Designing a minibinder against a bacterial HAD family hydrolase

Target, a bacterial HAD family hydrolase: MKKLLIALDYDGTYTEDTKLWDAFIALATRAGHRVICCMMRYEDTEGDEVKDLLRGKVERIFFAGRKNKIEALGTHEIFPDIWIDDAPHWIFDDAI

Starting binder: QEFPEVPPDGAPDAPRELAEDEEDEIVAAALALLALIALPFVKSPRRIYIYIPLRDGYVLVIEVRGGRFRIRRRRWRR

All structures and binding outcomes here are computed, not measured.

1. Is the effect of binder replacements Asp13 to Asn, Glu22 to Gln and Tyr51 to Phe on affinity positive, negative or null? Negative, by prediction, so the starting binder remains the reference, the best design so far, on which each candidate is built. Neutral Gln22, on the helix, loses a salt bridge to target Lys2, a plausible cause. Strand residue Phe51 keeps its backbone hydrogen bond to target Trp83, while loop residue Asn13 only grazes the target.

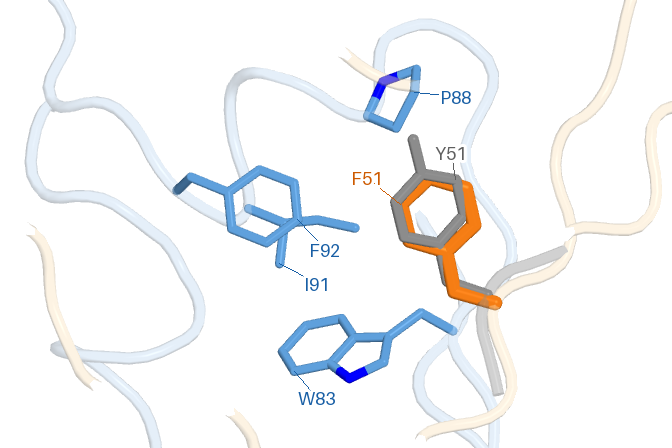
Tyr51 to Phe, with the old side chain gray, the new one orange, and target Trp83, Pro88, Ile91 and Phe92 blue. Dashes in these pictures mark polar contacts in a single prediction; a bond that most other predictions lack is treated as absent in the text.

2. Does Glu22 to Lys make the association less stable? Yes, it is predicted to be less stable. Binder position 22 loses contact with target Lys2, probably because like charges replace an attracting pair.

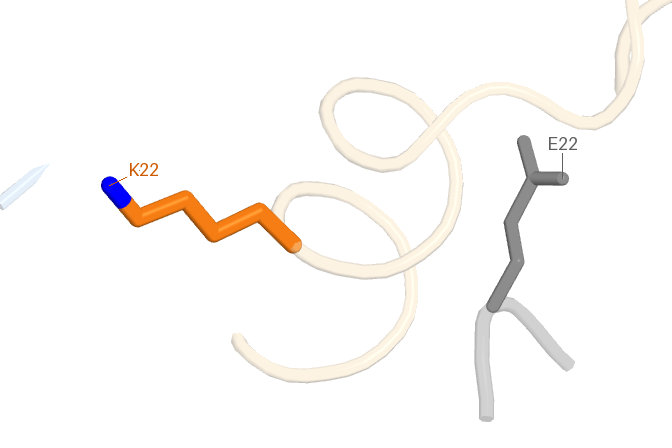
Glu22 to Lys, with the old binder laid onto the new pose.

3. With Ala30 to Glu, Phe41 to Met and Pro53 to Ala, is the complex more or less stable? Much less stable, as modelled. The binder shifts: on its helix, Glu30 leaves target Ile82 and Met41 trades target Trp21 for Leu20, while strand residue Ala53 loses target Trp83. A charge facing hydrophobic Ile82 may be costly, though its effect is not isolated.

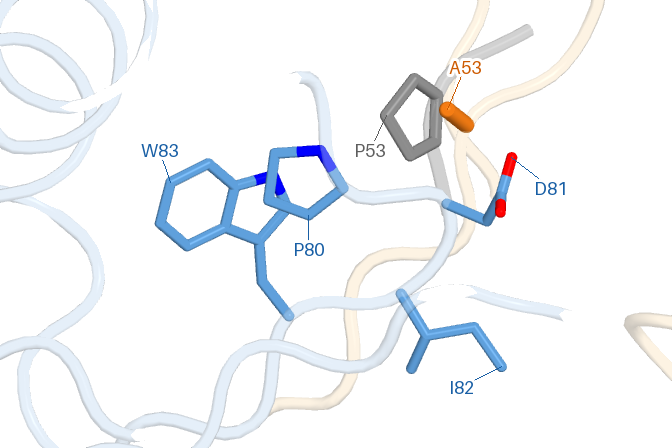
Pro53 to Ala, beside target Asp81, Ile82 and Trp83.

4. What's the likely effect of Ala30 to Val? A large predicted loss in binding. Val30 still meets target Ile82, and binder Leu36 gains target Leu27, so the contacts don't explain it. Perhaps a branched side chain fits this part of the helix poorly.

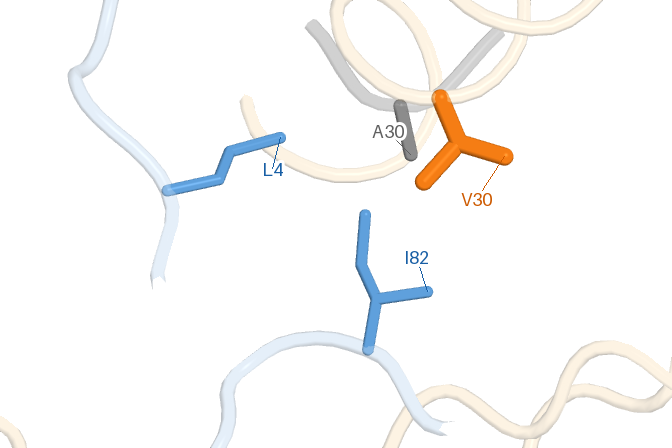
Ala30 to Val, beside target Leu4 and Ile82.

5. Might a candidate with Ala29 to Gln, Leu33 to Asp and Arg47 to Leu bind more poorly? Yes, far poorer binding is expected. Helix residue Leu33 nestles among target Ile6, Phe24, Ala28 and His33; Asp33 keeps only His33, with a hydrogen bond, and the binder shifts. This largely oily patch probably disfavors a charge. Gln29 also loses target Leu4, while loop position 47 has little contact either way.

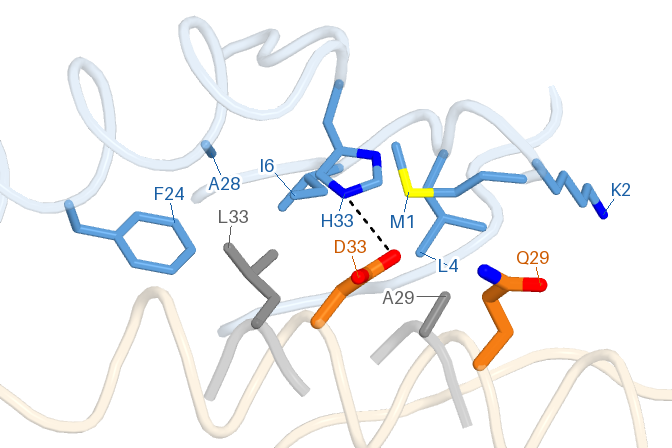
Leu33 to Asp and Ala29 to Gln, near target Leu4, Ile6, Phe24 and His33.

6. Is the effect of Asp13 to Pro on affinity positive, negative or null? Null, as computed, and the reference stays. This loop position sits at the fringe: aspartate makes no lasting contact, and proline just brushes target Phe79.

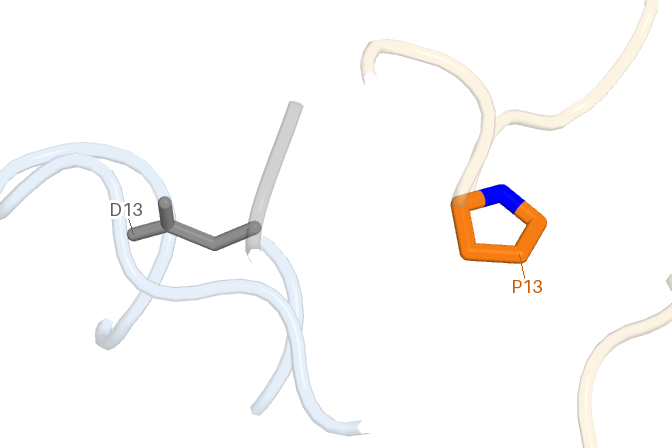
Asp13 to Pro, with the old binder laid onto the new pose.

7. Do Glu22 to Asn, Ile26 to Leu and Ile52 to Trp make the association less stable? Yes, far less stable by prediction. The binder cannot be placed reliably, so its new contacts are unknown. In the reference, helix residue Ile26 lies against target Lys2, Leu4 and Asp81, and strand residue Ile52 skims target Asp81 and Ile82. Bulky tryptophan may crowd that area, but any of the replacements could contribute.

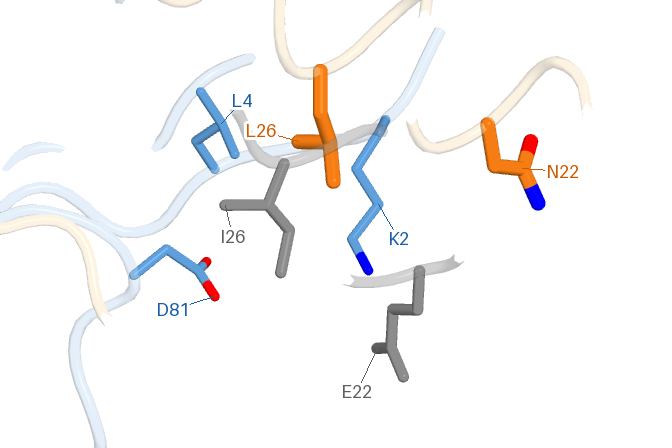
Ile26 to Leu and Glu22 to Asn, near target Lys2, Leu4 and Asp81.

8. With Glu22 to Asn alone, is the complex more or less stable? Less stable, as modelled. Asn22 touches target Lys2 but cannot form the salt bridge. Every candidate that removes this negative charge fares worse, suggesting that it matters in this reference.

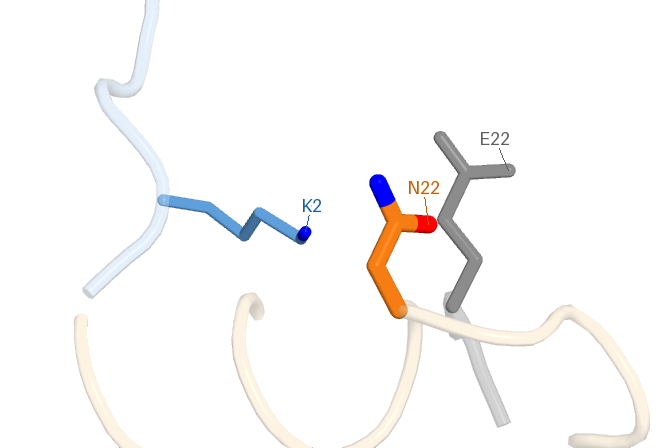
Glu22 to Asn, beside target Lys2.

9. What's the likely effect of Ile26 to Phe, Ala32 to Phe and Trp76 to Leu? A large computed loss in binding. On the helix, Phe26 loses target Leu4 and Asp81, and Phe32 finds no steady partner. Loop residue Leu76 keeps target Phe92 but loses Ile70 and Ile91. A ring may fit badly at binder position 26, though the effects cannot be separated.

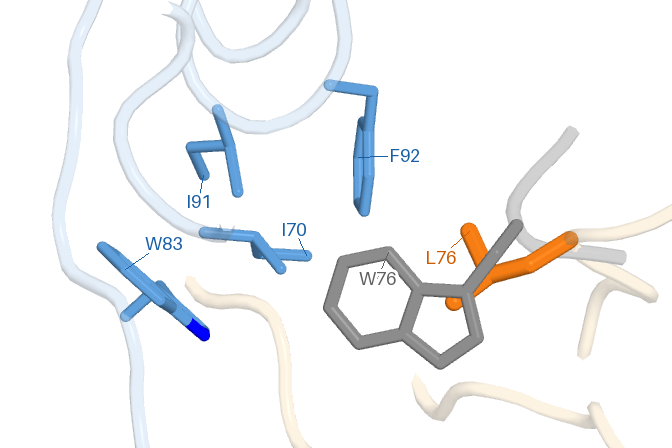
Trp76 to Leu, beside target Ile70, Ile91 and Phe92.

10. Might a candidate with Pro7 to Asn, Glu25 to Ser and Arg46 to Lys bind more poorly? No, similar binding is expected, and none of these is kept. Loop residue Lys46 forms a salt bridge with target Asp86 in place of arginine's with Glu16, perhaps an even trade. Helix residue Ser25 only brushes target Lys2, where glutamate rests, and loop position 7 stays out of contact.

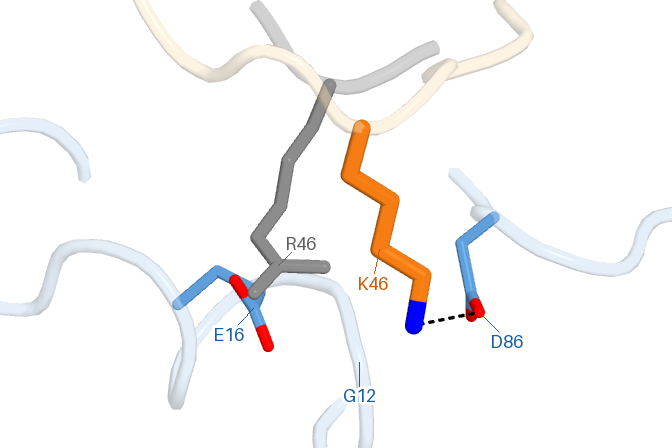
Arg46 to Lys, beside target Gly12, Glu16 and Asp86.

11. Is the effect of Ala29 to Asp, Ala32 to Phe and Phe41 to Tyr on affinity positive, negative or null? Negative, by prediction. The binder shifts, Asp29 keeps target Leu4 but loses Met1 and Lys2, and Phe32 again lacks a partner. The hydrogen bond that Tyr41 adds to target Trp21 apparently does not compensate.

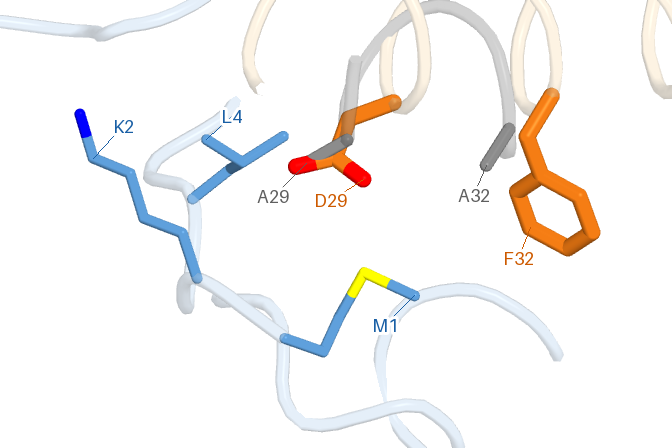
Ala29 to Asp and Ala32 to Phe, near target Met1, Lys2 and Leu4.

12. Does Pro40 to Leu make the association less stable? No, it is predicted to be more stable, and this candidate becomes the reference. Proline touches target Leu20, whereas leucine reaches target Ala23 and Phe24, and binder Leu36 gains target Phe24 and Leu27. Leucine probably covers this hydrophobic surface better, and it restores a backbone hydrogen bond donor that may steady the helix.

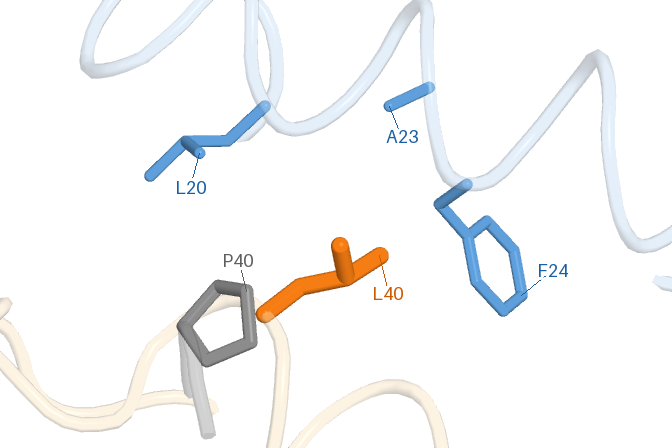
Pro40 to Leu, beside target Leu20, Ala23 and Phe24.

13. With Ala29 to Lys, Ile37 to Val and Arg77 to Lys, is the complex more or less stable? Much less stable, as modelled. Lys29 keeps alanine's partners and adds a hydrogen bond to the backbone of target Lys2, while loop residue Lys77 hardly engages. However, the shorter Val37 on the helix loses target Ile84, and binder Arg16 loses its salt bridge to target Asp81. Either loss may contribute.

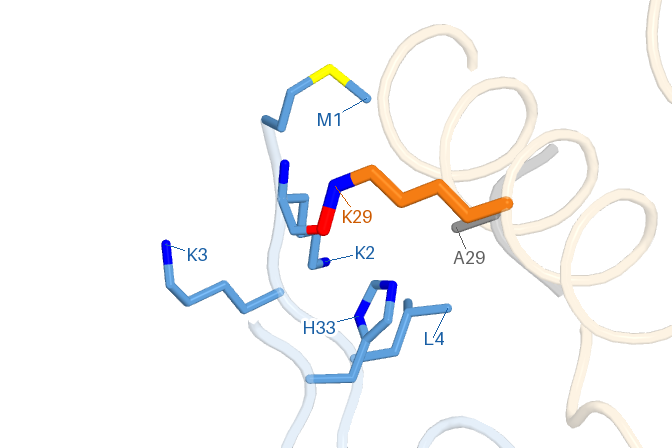
Ala29 to Lys, beside target Met1, Lys2 and Leu4.

14. What's the likely effect of Ile26 to Lys, Leu33 to Ile and Ile52 to Val? A predicted gain in binding, and all three join Leu40 in the reference. Lys26 gives up target Leu4 but hydrogen-bonds to the backbone of target Asp81 and takes over the salt bridge to it from binder Arg16. Ile33 keeps leucine's partners and adds target Ile82, from which Val52 withdraws. Charge pairing and rearranged packing may both help.

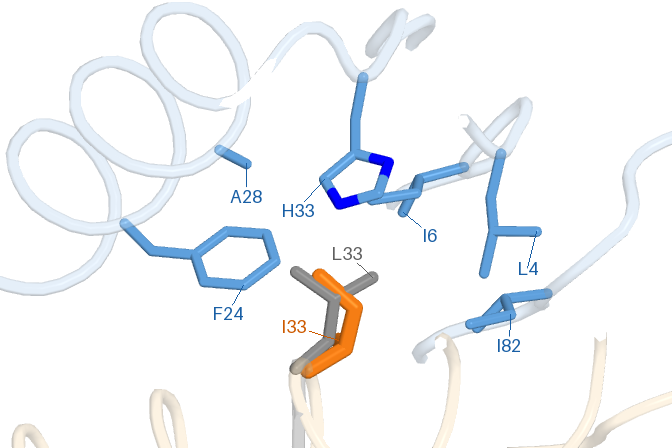
Leu33 to Ile, among target Ile6, Phe24, His33 and Ile82.

15. Might a candidate with Leu40 to Phe, Tyr49 to Glu and Arg77 to Tyr bind more poorly? Yes, far poorer binding is expected. Phe40 touches more of the target, adding Leu20 and Leu27, but Tyr77 loses target Phe92. Strand residue Glu49 keeps its backbone hydrogen bond to target Asp85 yet loses Asp86. Repulsion from those acidic residues is one possible cause.

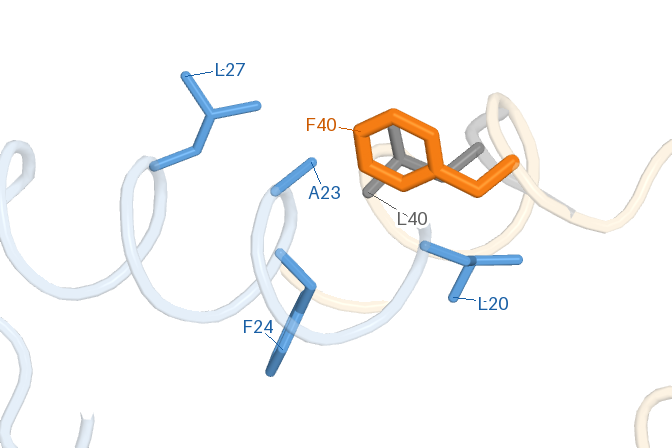
Leu40 to Phe, beside target Leu20, Ala23, Phe24 and Leu27.

16. Is the effect of Trp76 to Ala on affinity positive, negative or null? Null, as computed, so Trp76 stays. Alanine loses target Ile70 and Ile91 and only grazes Phe92, which binder Tyr51 now reaches. Despite its broad contact, the tryptophan seems dispensable.

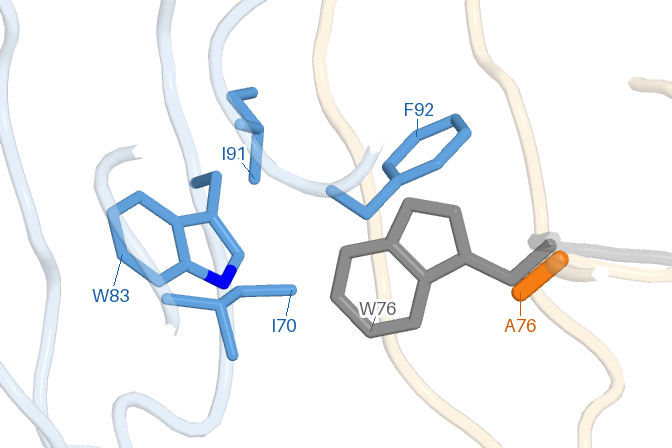
Trp76 to Ala, beside target Ile70, Ile91 and Phe92.

17. Does Lys26 to Tyr make the association less stable? Yes, far less stable by prediction. Tyrosine keeps the hydrogen bond to the backbone of target Asp81 but loses the salt bridge, and binder Glu25 leaves target Lys2. Both the missing charge and the ring's bulk may matter.

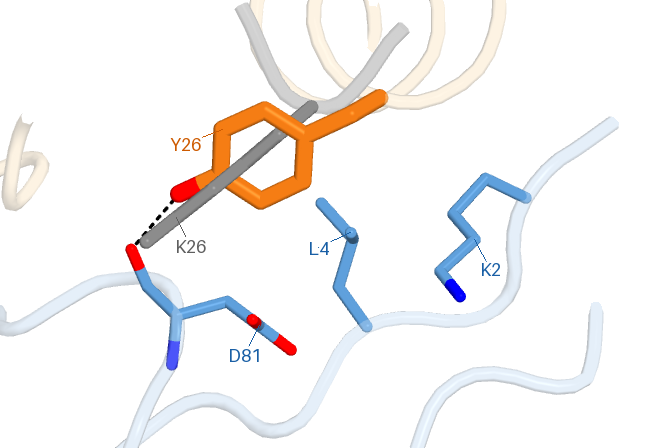
Lys26 to Tyr, beside target Lys2, Leu4 and Asp81.

18. With Arg77 to Gly, is the complex more or less stable? About equally stable, as modelled, and Arg77 stays. Contact with target Phe92 fades, suggesting that this loop side chain contributes little.

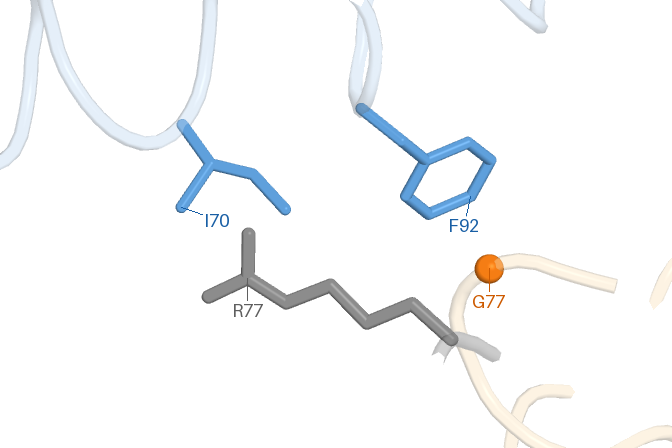
Arg77 to Gly, near target Ile70 and Phe92.

The best design is candidate 14, predicted to bind far better than the start. It carries Ile26 to Lys, Leu33 to Ile, Pro40 to Leu and Ile52 to Val, and its interface is modelled with confidence.

Final binder: QEFPEVPPDGAPDAPRELAEDEEDEKVAAALAILALIALLFVKSPRRIYIYVPLRDGYVLVIEVRGGRFRIRRRRWRR

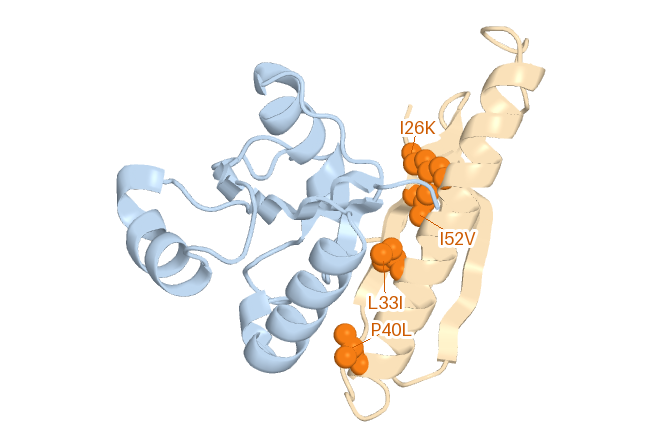
The final complex, with the target pale blue, the binder pale orange and the changed side chains as orange spheres.

The predictions favor a binder helix with a hydrophobic face, where Ile33, Leu36, Ile37, Leu40 and Phe41 cover the surface around target Phe24. Leucine in place of Pro40 is the only gain traced to a single replacement. Small alanine is favored at binder position 30, and probably at 29, which changes only alongside other positions. Complementary charges border this face: binder Lys26 pairs with target Asp81, and Glu22 is favored opposite target Lys2 in the starting design, though that pair is not among the final contacts.

Along the binder strand, Tyr49 and Tyr51 form backbone hydrogen bonds with target Asp85 and Trp83 and rest against target Pro88. Binder loop positions 13, 76 and 77 tolerate the single replacements tried, and lysine appears acceptable at 46. The predictions disfavor valine at 30, aromatic rings at 26 and removal of the acid at 22. Less certainly, since the evidence comes from combined replacements, they also disfavor acidic side chains at binder positions 29, 30, 33 and 49.